Researcher: What surface does this nanobody cover on its target, a Toprim domain-containing protein from a Thermoproteota archaeon?

The target sequence: MTRPQLDVEGIRRWAKTLSEESLRGGTLIVVEGRRDIQALVKLGVRARFITVVELAREMRVGGSPAVCGKRYVILTDFDSEGRRIRERLESELGKLGATIVRWPVTGYLRLGLPARVEECSSLEV

The starting nanobody: DVQLQASGGGSVQAGGSLRLSCVASQNISDDIPVGWYRQVPGSQRERVALIFLGDTDYAGSVEGRFTISRDNAKNSIYLQMNNLKPEDSAVYYCRALYTEYYWGQGTQVTVSS

In silico complex, binder last:
């Protein structure tokens, strides 16, 4: 039985495009923790990162002015908890006038990357 | 470093109730995702309940019977478990996401027929 091969070029293109989205477009990449950042950097993502807790605190303390007009990618884990955290953040950010950039999450799934983002650190890309 | 301590477990007959408590060593606020998990020996931990930004979510097997809540002034999270079934027997853990995930030590819940 053969295993699916990683689409290395697809992953590199995803990482480059996400980097441009963040560094040129100003989009913030929301992650659960520091190990996720390390894993994404290893894949070639160069971006402005913020954690779930940091963003949630900014929303609670600063309300709409803190996030309105800003753009976010919510790249939490793809297990049940990470999905629920992502859904909640997207809902609250939408209410506060922020923009959710969705293609990186869709692309992550289509590329077959690990459900736990930090596990990308074990990939050879 | 964050310490979480779960307590309130014990033995109860089916149909009974228990209330679990989890005390954090650091401030807990609504921006901290907090959950309850349970584990039967030989199995992986499963999520039972989550509370985040004022919203709650439950595993289907406990929906309508379990209630998660928090008291931020006491740095505490609770799990009210009603209409307990033998299948609910497990070690229960609390978990919080600060800058990393932190797990509490477990508390045993045993439900007899």
């Amino acid at each position: 039985m053969t295993r699916p091969q990683l689409d290395v070029e697809g992953i590199r293109r995803w990482a480059k495009t996400l980097s441009e989205e963040s560094l040129r477009g100003g989009t913030l990449i929301v992650v659960e923790g520091r190990r996720d950042i390390q894993a994404l950097v290893k894949l070639g993502v160069r971006a402005r990162f913020i954690t779930v807790v940091e963003l949630a605190r900014e929303m609670r303390v600063g309300g709409s002015p803190a996030v309105c007009g800003k753009r976010y990618v919510i790249l939490t884990d793809f297990d049940s908890e990470g999905r629920r955290i992502r859904e909640r953040l997207e809902s609250e950010l939408g209410k506060l006038g922020a923009t959710i950039v969705r293609w990186p999450v869709t692309g992550y799934l289509r590329l077959g990357l690990p459900a736990r983002v930090e596990e990308c650190s074990s990939l050879e890309v | 470093d964050v310490q979480l301590q779960a307590s309130g477990g014990g033995s109860v007959q089916a149909g009974g109730s228990l209330r679990l408590s989890c005390v954090a060593s650091q401030n807990i606020s609504d921006d901290i995702p907090v959950g309850w998990y349970r584990q039967v020996p030989g199995s992986q931990r499963e999520r039972v309940a989550l509370i985040f930004l004022g919203d709650t979510d439950y595993a289907g097997s406990v929906e309508g019977r379990f209630t998660i809540s928090r008291d931020n002034a006491k740095n505490s999270i609770y799990l009210q478990m009603n209409n307990l079934k033998p299948e609910d027997s497990a070690v229960y853990y609390c978990r919080a996401l600060y800058t990393e995930y932190y797990w509490g030590q477990g508390t045993q819940v045993t439900v007899s027929s």

Modeller: Mostly two helices, where hydrophobic V52, A56, I85 and L89 lie among arginines and glutamates. Numbering is sequential along each chain, not by an antibody scheme. All structures and binding effects here are computed, and would need confirming by experiment.

Researcher: In the binder's CDR3, E100 grazes target R34 and R35. Does E to W at position 100 reduce affinity?

Modeller: Yes, predicted affinity falls sharply, and no reliable pose emerges. A bulky, uncharged ring may suit this basic edge poorly.

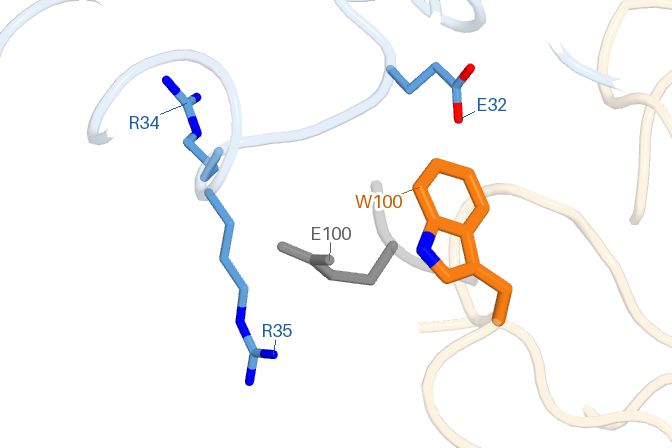
E to W at 100 on the earlier pose near R34 and R35, with the old side chain gray, the new orange and target residues blue. In every panel, a dashed line is a polar contact in that particular model; the text counts only contacts that most of the models share.

Researcher: CDR3's L97 rests against target E32 and V52. What does L to Y at position 97 do to affinity?

Modeller: It greatly reduces it in the prediction, again leaving the pose uncertain. The site may need leucine's particular shape.

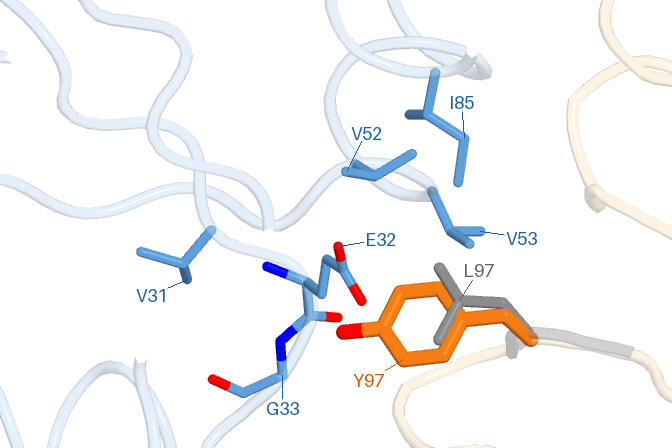
L to Y at 97 on the earlier pose, near target E32 and V52.

Researcher: CDR3's T99 brushes target E32, G33 and R34. After T to N at position 99, how well does the nanobody bind?

Modeller: Better, the prediction says, so this becomes the baseline. Asparagine hydrogen bonds to target T51, probably because its amide reaches farther than threonine's hydroxyl.

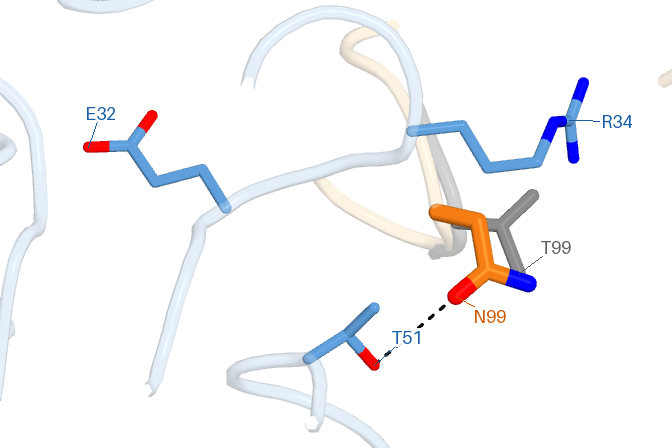
T to N at 99, with target E32, R34 and T51.

Researcher: CDR2's D57 lies against target R84 and forms a salt bridge with it. Say whether D to A at position 57 hurts or helps.

Modeller: It hurts predicted binding. Alanine still touches R84, but new hydrogen bonds from binder T56 and E100 apparently cannot replace the charge pair.

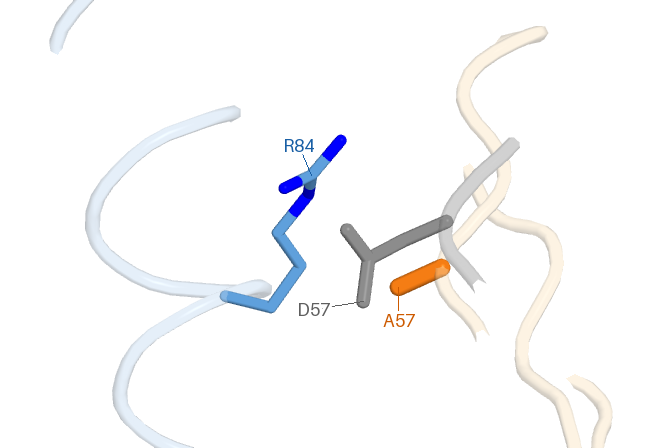
D to A at 57, beside target R84.

Researcher: CDR1's S29 only skims target R60. Does S to N at position 29 reduce affinity?

Modeller: No, predicted affinity rises greatly, and the baseline now carries N29 and N99. Asparagine also only skims R60, so the contacts don't explain the gain.

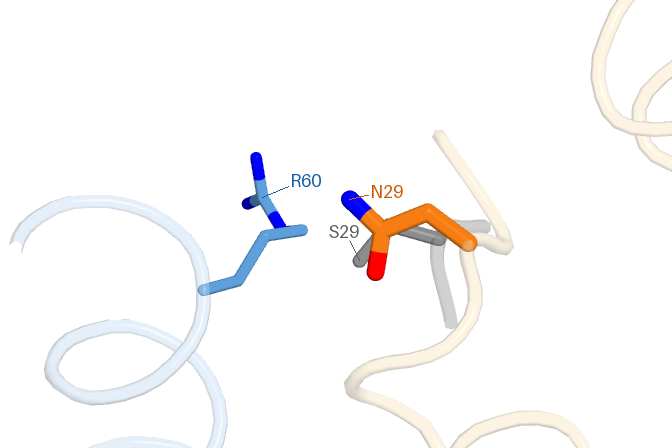
S to N at 29, near target R60.

Researcher: CDR2's F52 nestles among target V52, A56, I85, R88 and L89. What does F to M at position 52 do?

Modeller: It cuts predicted affinity sharply. Methionine touches target E81, R84 and I85 instead, while binder I32, P33 and L97 lose hydrophobic contacts. The rigid ring probably seats the surrounding loops.

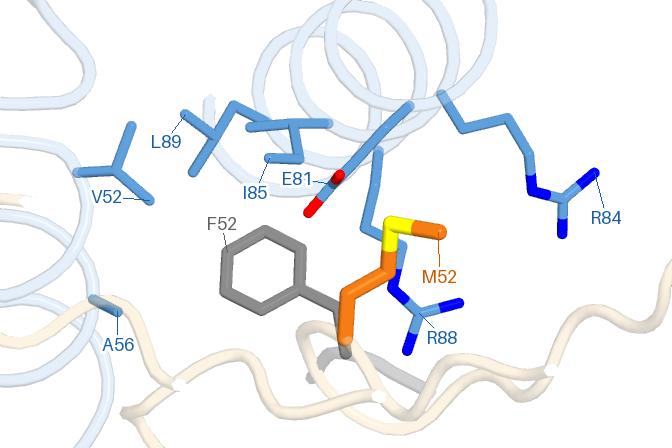
F to M at 52, with target V52, E81, R84 and I85.

Researcher: CDR2's D55 pairs with target R84 and leans on R88. After D to E at position 55, how is binding?

Modeller: It is expected to be much weaker. The salt bridge moves to R88, suggesting that the shorter acid is better placed for R84.

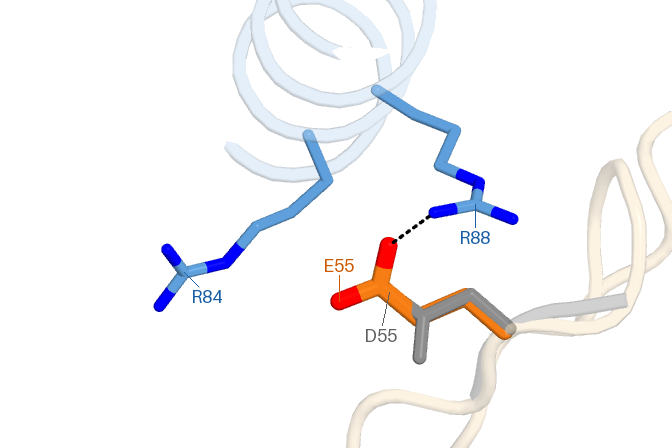
D to E at 55, with target R84 and R88.

Researcher: Binder F52 covers the hydrophobic patch around target V52 and I85. Does F to H at position 52 hurt or help?

Modeller: It hurts predicted binding badly, with no dependable pose. A smaller, polar ring likely matches that patch poorly.

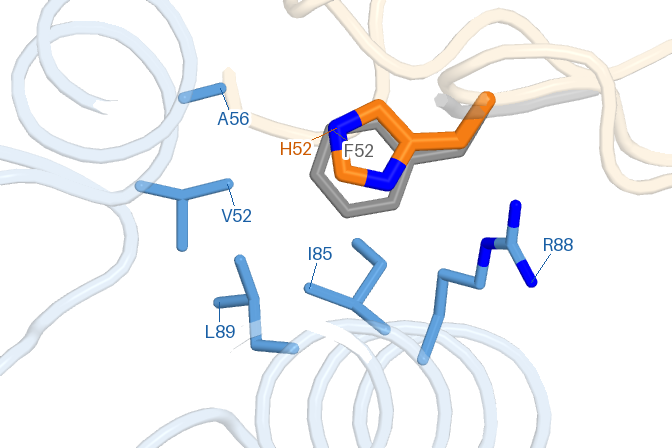
F to H at 52 on the earlier pose, among target V52, I85 and L89.

Researcher: CDR1's D31 touches target A56 and R57 and forms a salt bridge with R60. Does D to Y at position 31 reduce affinity?

Modeller: No, predicted affinity is about level, and the baseline keeps D31. Tyrosine adds contact with V53 and a hydrogen bond to R57, while binder D30 takes over the R60 salt bridge, which may even things out.

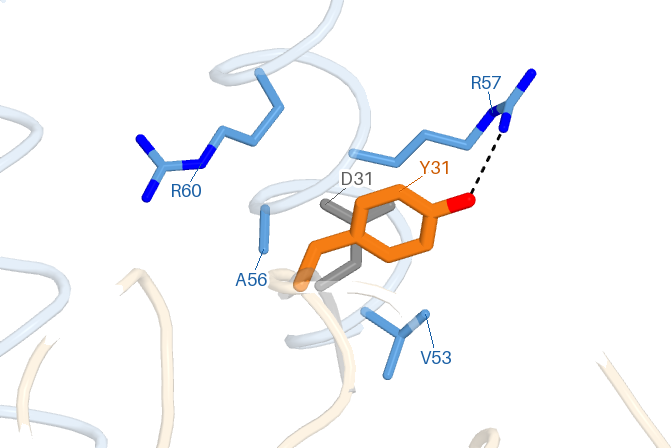
D to Y at 31, with target V53, R57 and R60.

Researcher: CDR3's Y101 lies against target E32 and E81, hydrogen bonding to both. What does Y to F at position 101 do?

Modeller: It lowers predicted affinity greatly. The ring still touches both glutamates, but both hydrogen bonds vanish, as does one from binder R47 to target S80. The hydroxyl seems important between these acids.

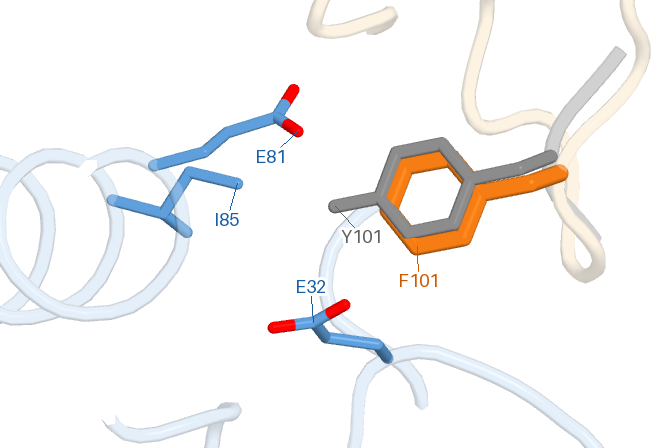
Y to F at 101, with target E32 and E81.

Researcher: And after Y to S at position 101, replacing the same partner of those glutamates, how well does it bind?

Modeller: Less well than the baseline, by prediction. Serine makes no lasting contact, probably being too short, and binder L97 loses target V52. Why it suffers less than phenylalanine is unclear.

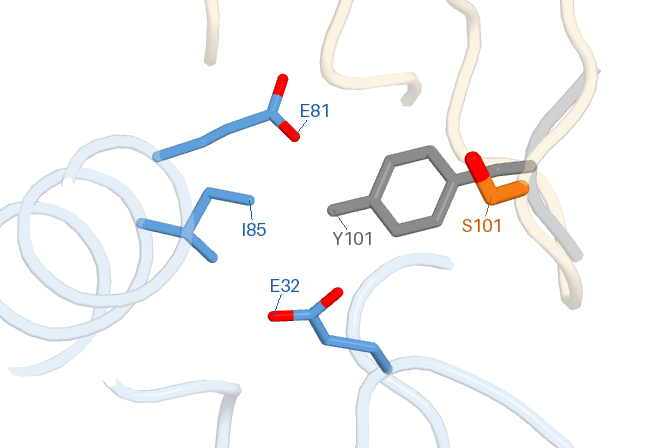
Y to S at 101, near target E32 and E81.

Researcher: CDR1's I32 sits on target V53. Say whether I to L at position 32 hurts or helps.

Modeller: It hurts modelled binding. Leucine hardly reaches V53, so branching near the backbone may matter, though binder P33 gains contact with target V52.

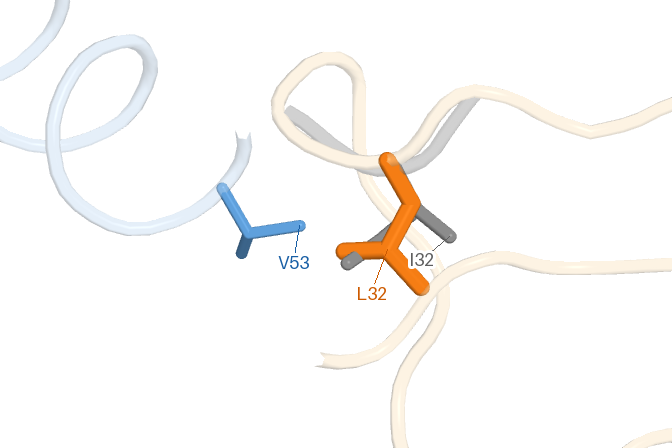
I to L at 32, beside target V53.

Researcher: Does F to W at position 52, in the hydrophobic patch where the baseline's phenylalanine sits, reduce affinity?

Modeller: Yes, sharply, according to the prediction. Tryptophan keeps phenylalanine's partners and adds a backbone hydrogen bond to target R88, though binder R47 loses target S80. The contacts hardly explain such a drop; the larger ring may strain the fit.

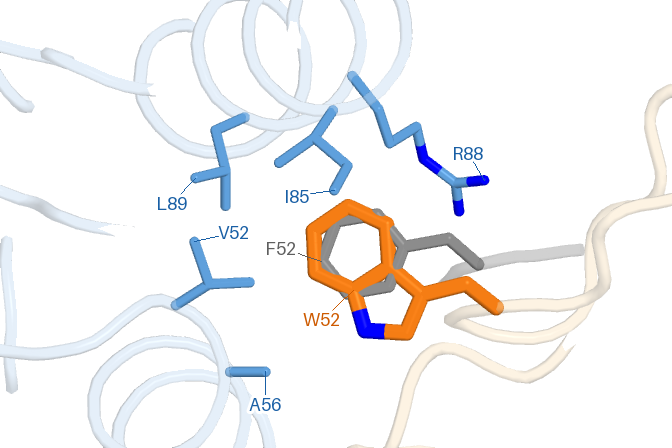
F to W at 52, among target V52, I85, R88 and L89.

Researcher: The baseline's N99 hydrogen bonds to target T51 and, backbone to backbone, to R34. What does N to D at position 99 do?

Modeller: It reduces predicted affinity. Aspartate forms a salt bridge with R34 but gives up both hydrogen bonds, and binder R47 loses target S80. A neutral amide seems more useful here than charge.

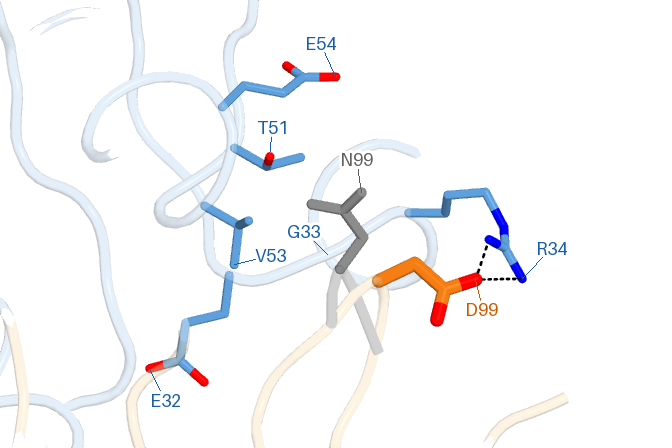
N to D at 99, with target R34 and T51.

Researcher: CDR3's R95 forms a salt bridge with target E81. After R to T at position 95, how is binding?

Modeller: It is predicted to be far weaker, without a trustworthy pose. Short, neutral threonine cannot offset E81's charge, which probably removes an anchor.

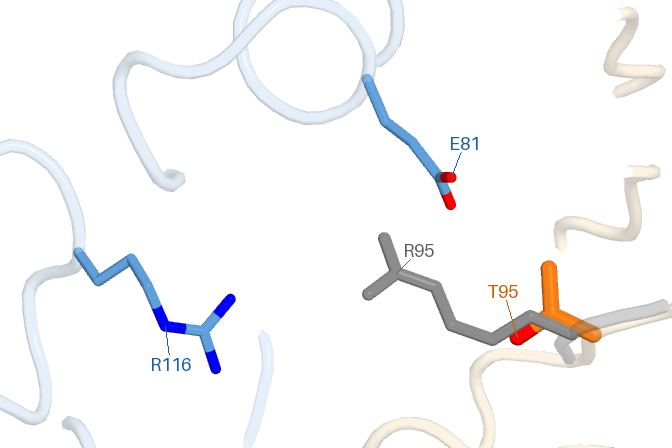
R to T at 95 on the earlier pose, near target E81.

Researcher: Binder L97 contacts target E32 and V52. Does L to S at position 97 hurt or help?

Modeller: It hurts predicted binding severely. The nanobody adopts a different pose, with serine against target T17. Since tyrosine also fared badly, a medium-sized aliphatic side chain seems necessary.

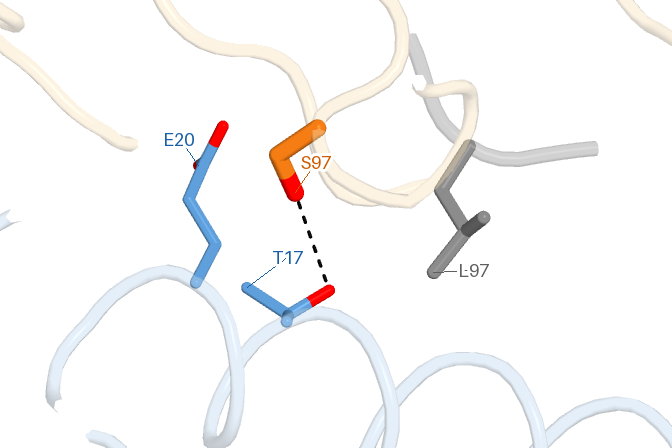
L to S at 97, with the old binder laid onto the new pose near target T17 and E20.

Researcher: Does N to S at position 99, replacing the binder's link to target T51 and R34, reduce affinity?

Modeller: Yes, predicted affinity drops. Serine merely brushes target E32, G33 and R34, as threonine did, and is probably too short to bond with T51.

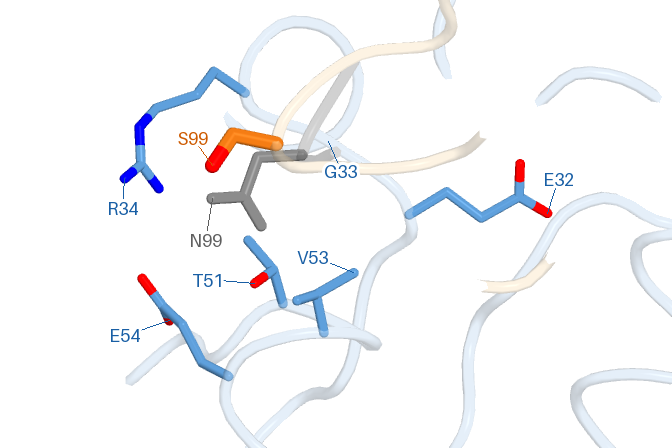
N to S at 99, with target E32, R34 and T51.

Researcher: Which design comes out best, and what does this target want?

Modeller: The one with S to N at position 29 and T to N at position 99, predicted to bind far better than the start, in a confident pose.

Its sequence: DVQLQASGGGSVQAGGSLRLSCVASQNINDDIPVGWYRQVPGSQRERVALIFLGDTDYAGSVEGRFTISRDNAKNSIYLQMNNLKPEDSAVYYCRALYNEYYWGQGTQVTVSS

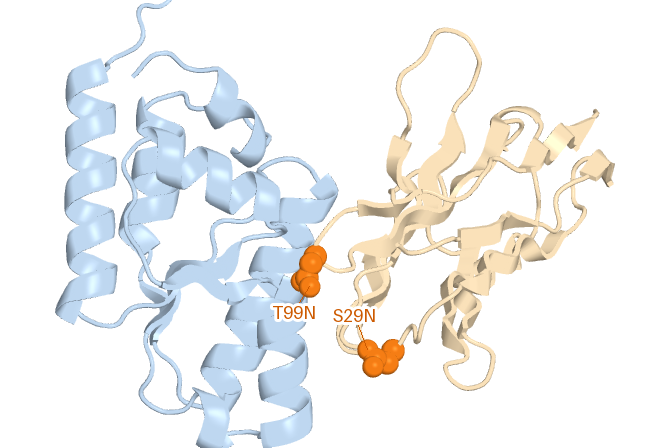
The final complex, target pale blue and binder pale orange, with the changed side chains as orange spheres.

Modeller: The predictions favor closely fitted hydrophobic residues on the binder: F52 in the central patch, L97 against target V52 and I32 against target V53. Around them, they favor short acids at 55 and 57 for target R84, arginine at 95 for target E81, and tyrosine at 101 between target E32 and E81. Asparagine suits 99, where it reaches target T51, and 29, for reasons unknown. Position 31 tolerates aspartate or tyrosine. The predictions argue against reshaping the hydrophobic anchors, removing the charge at 57 or 95, lengthening the acid at 55, dropping the hydroxyl at 101, or putting tryptophan at 100.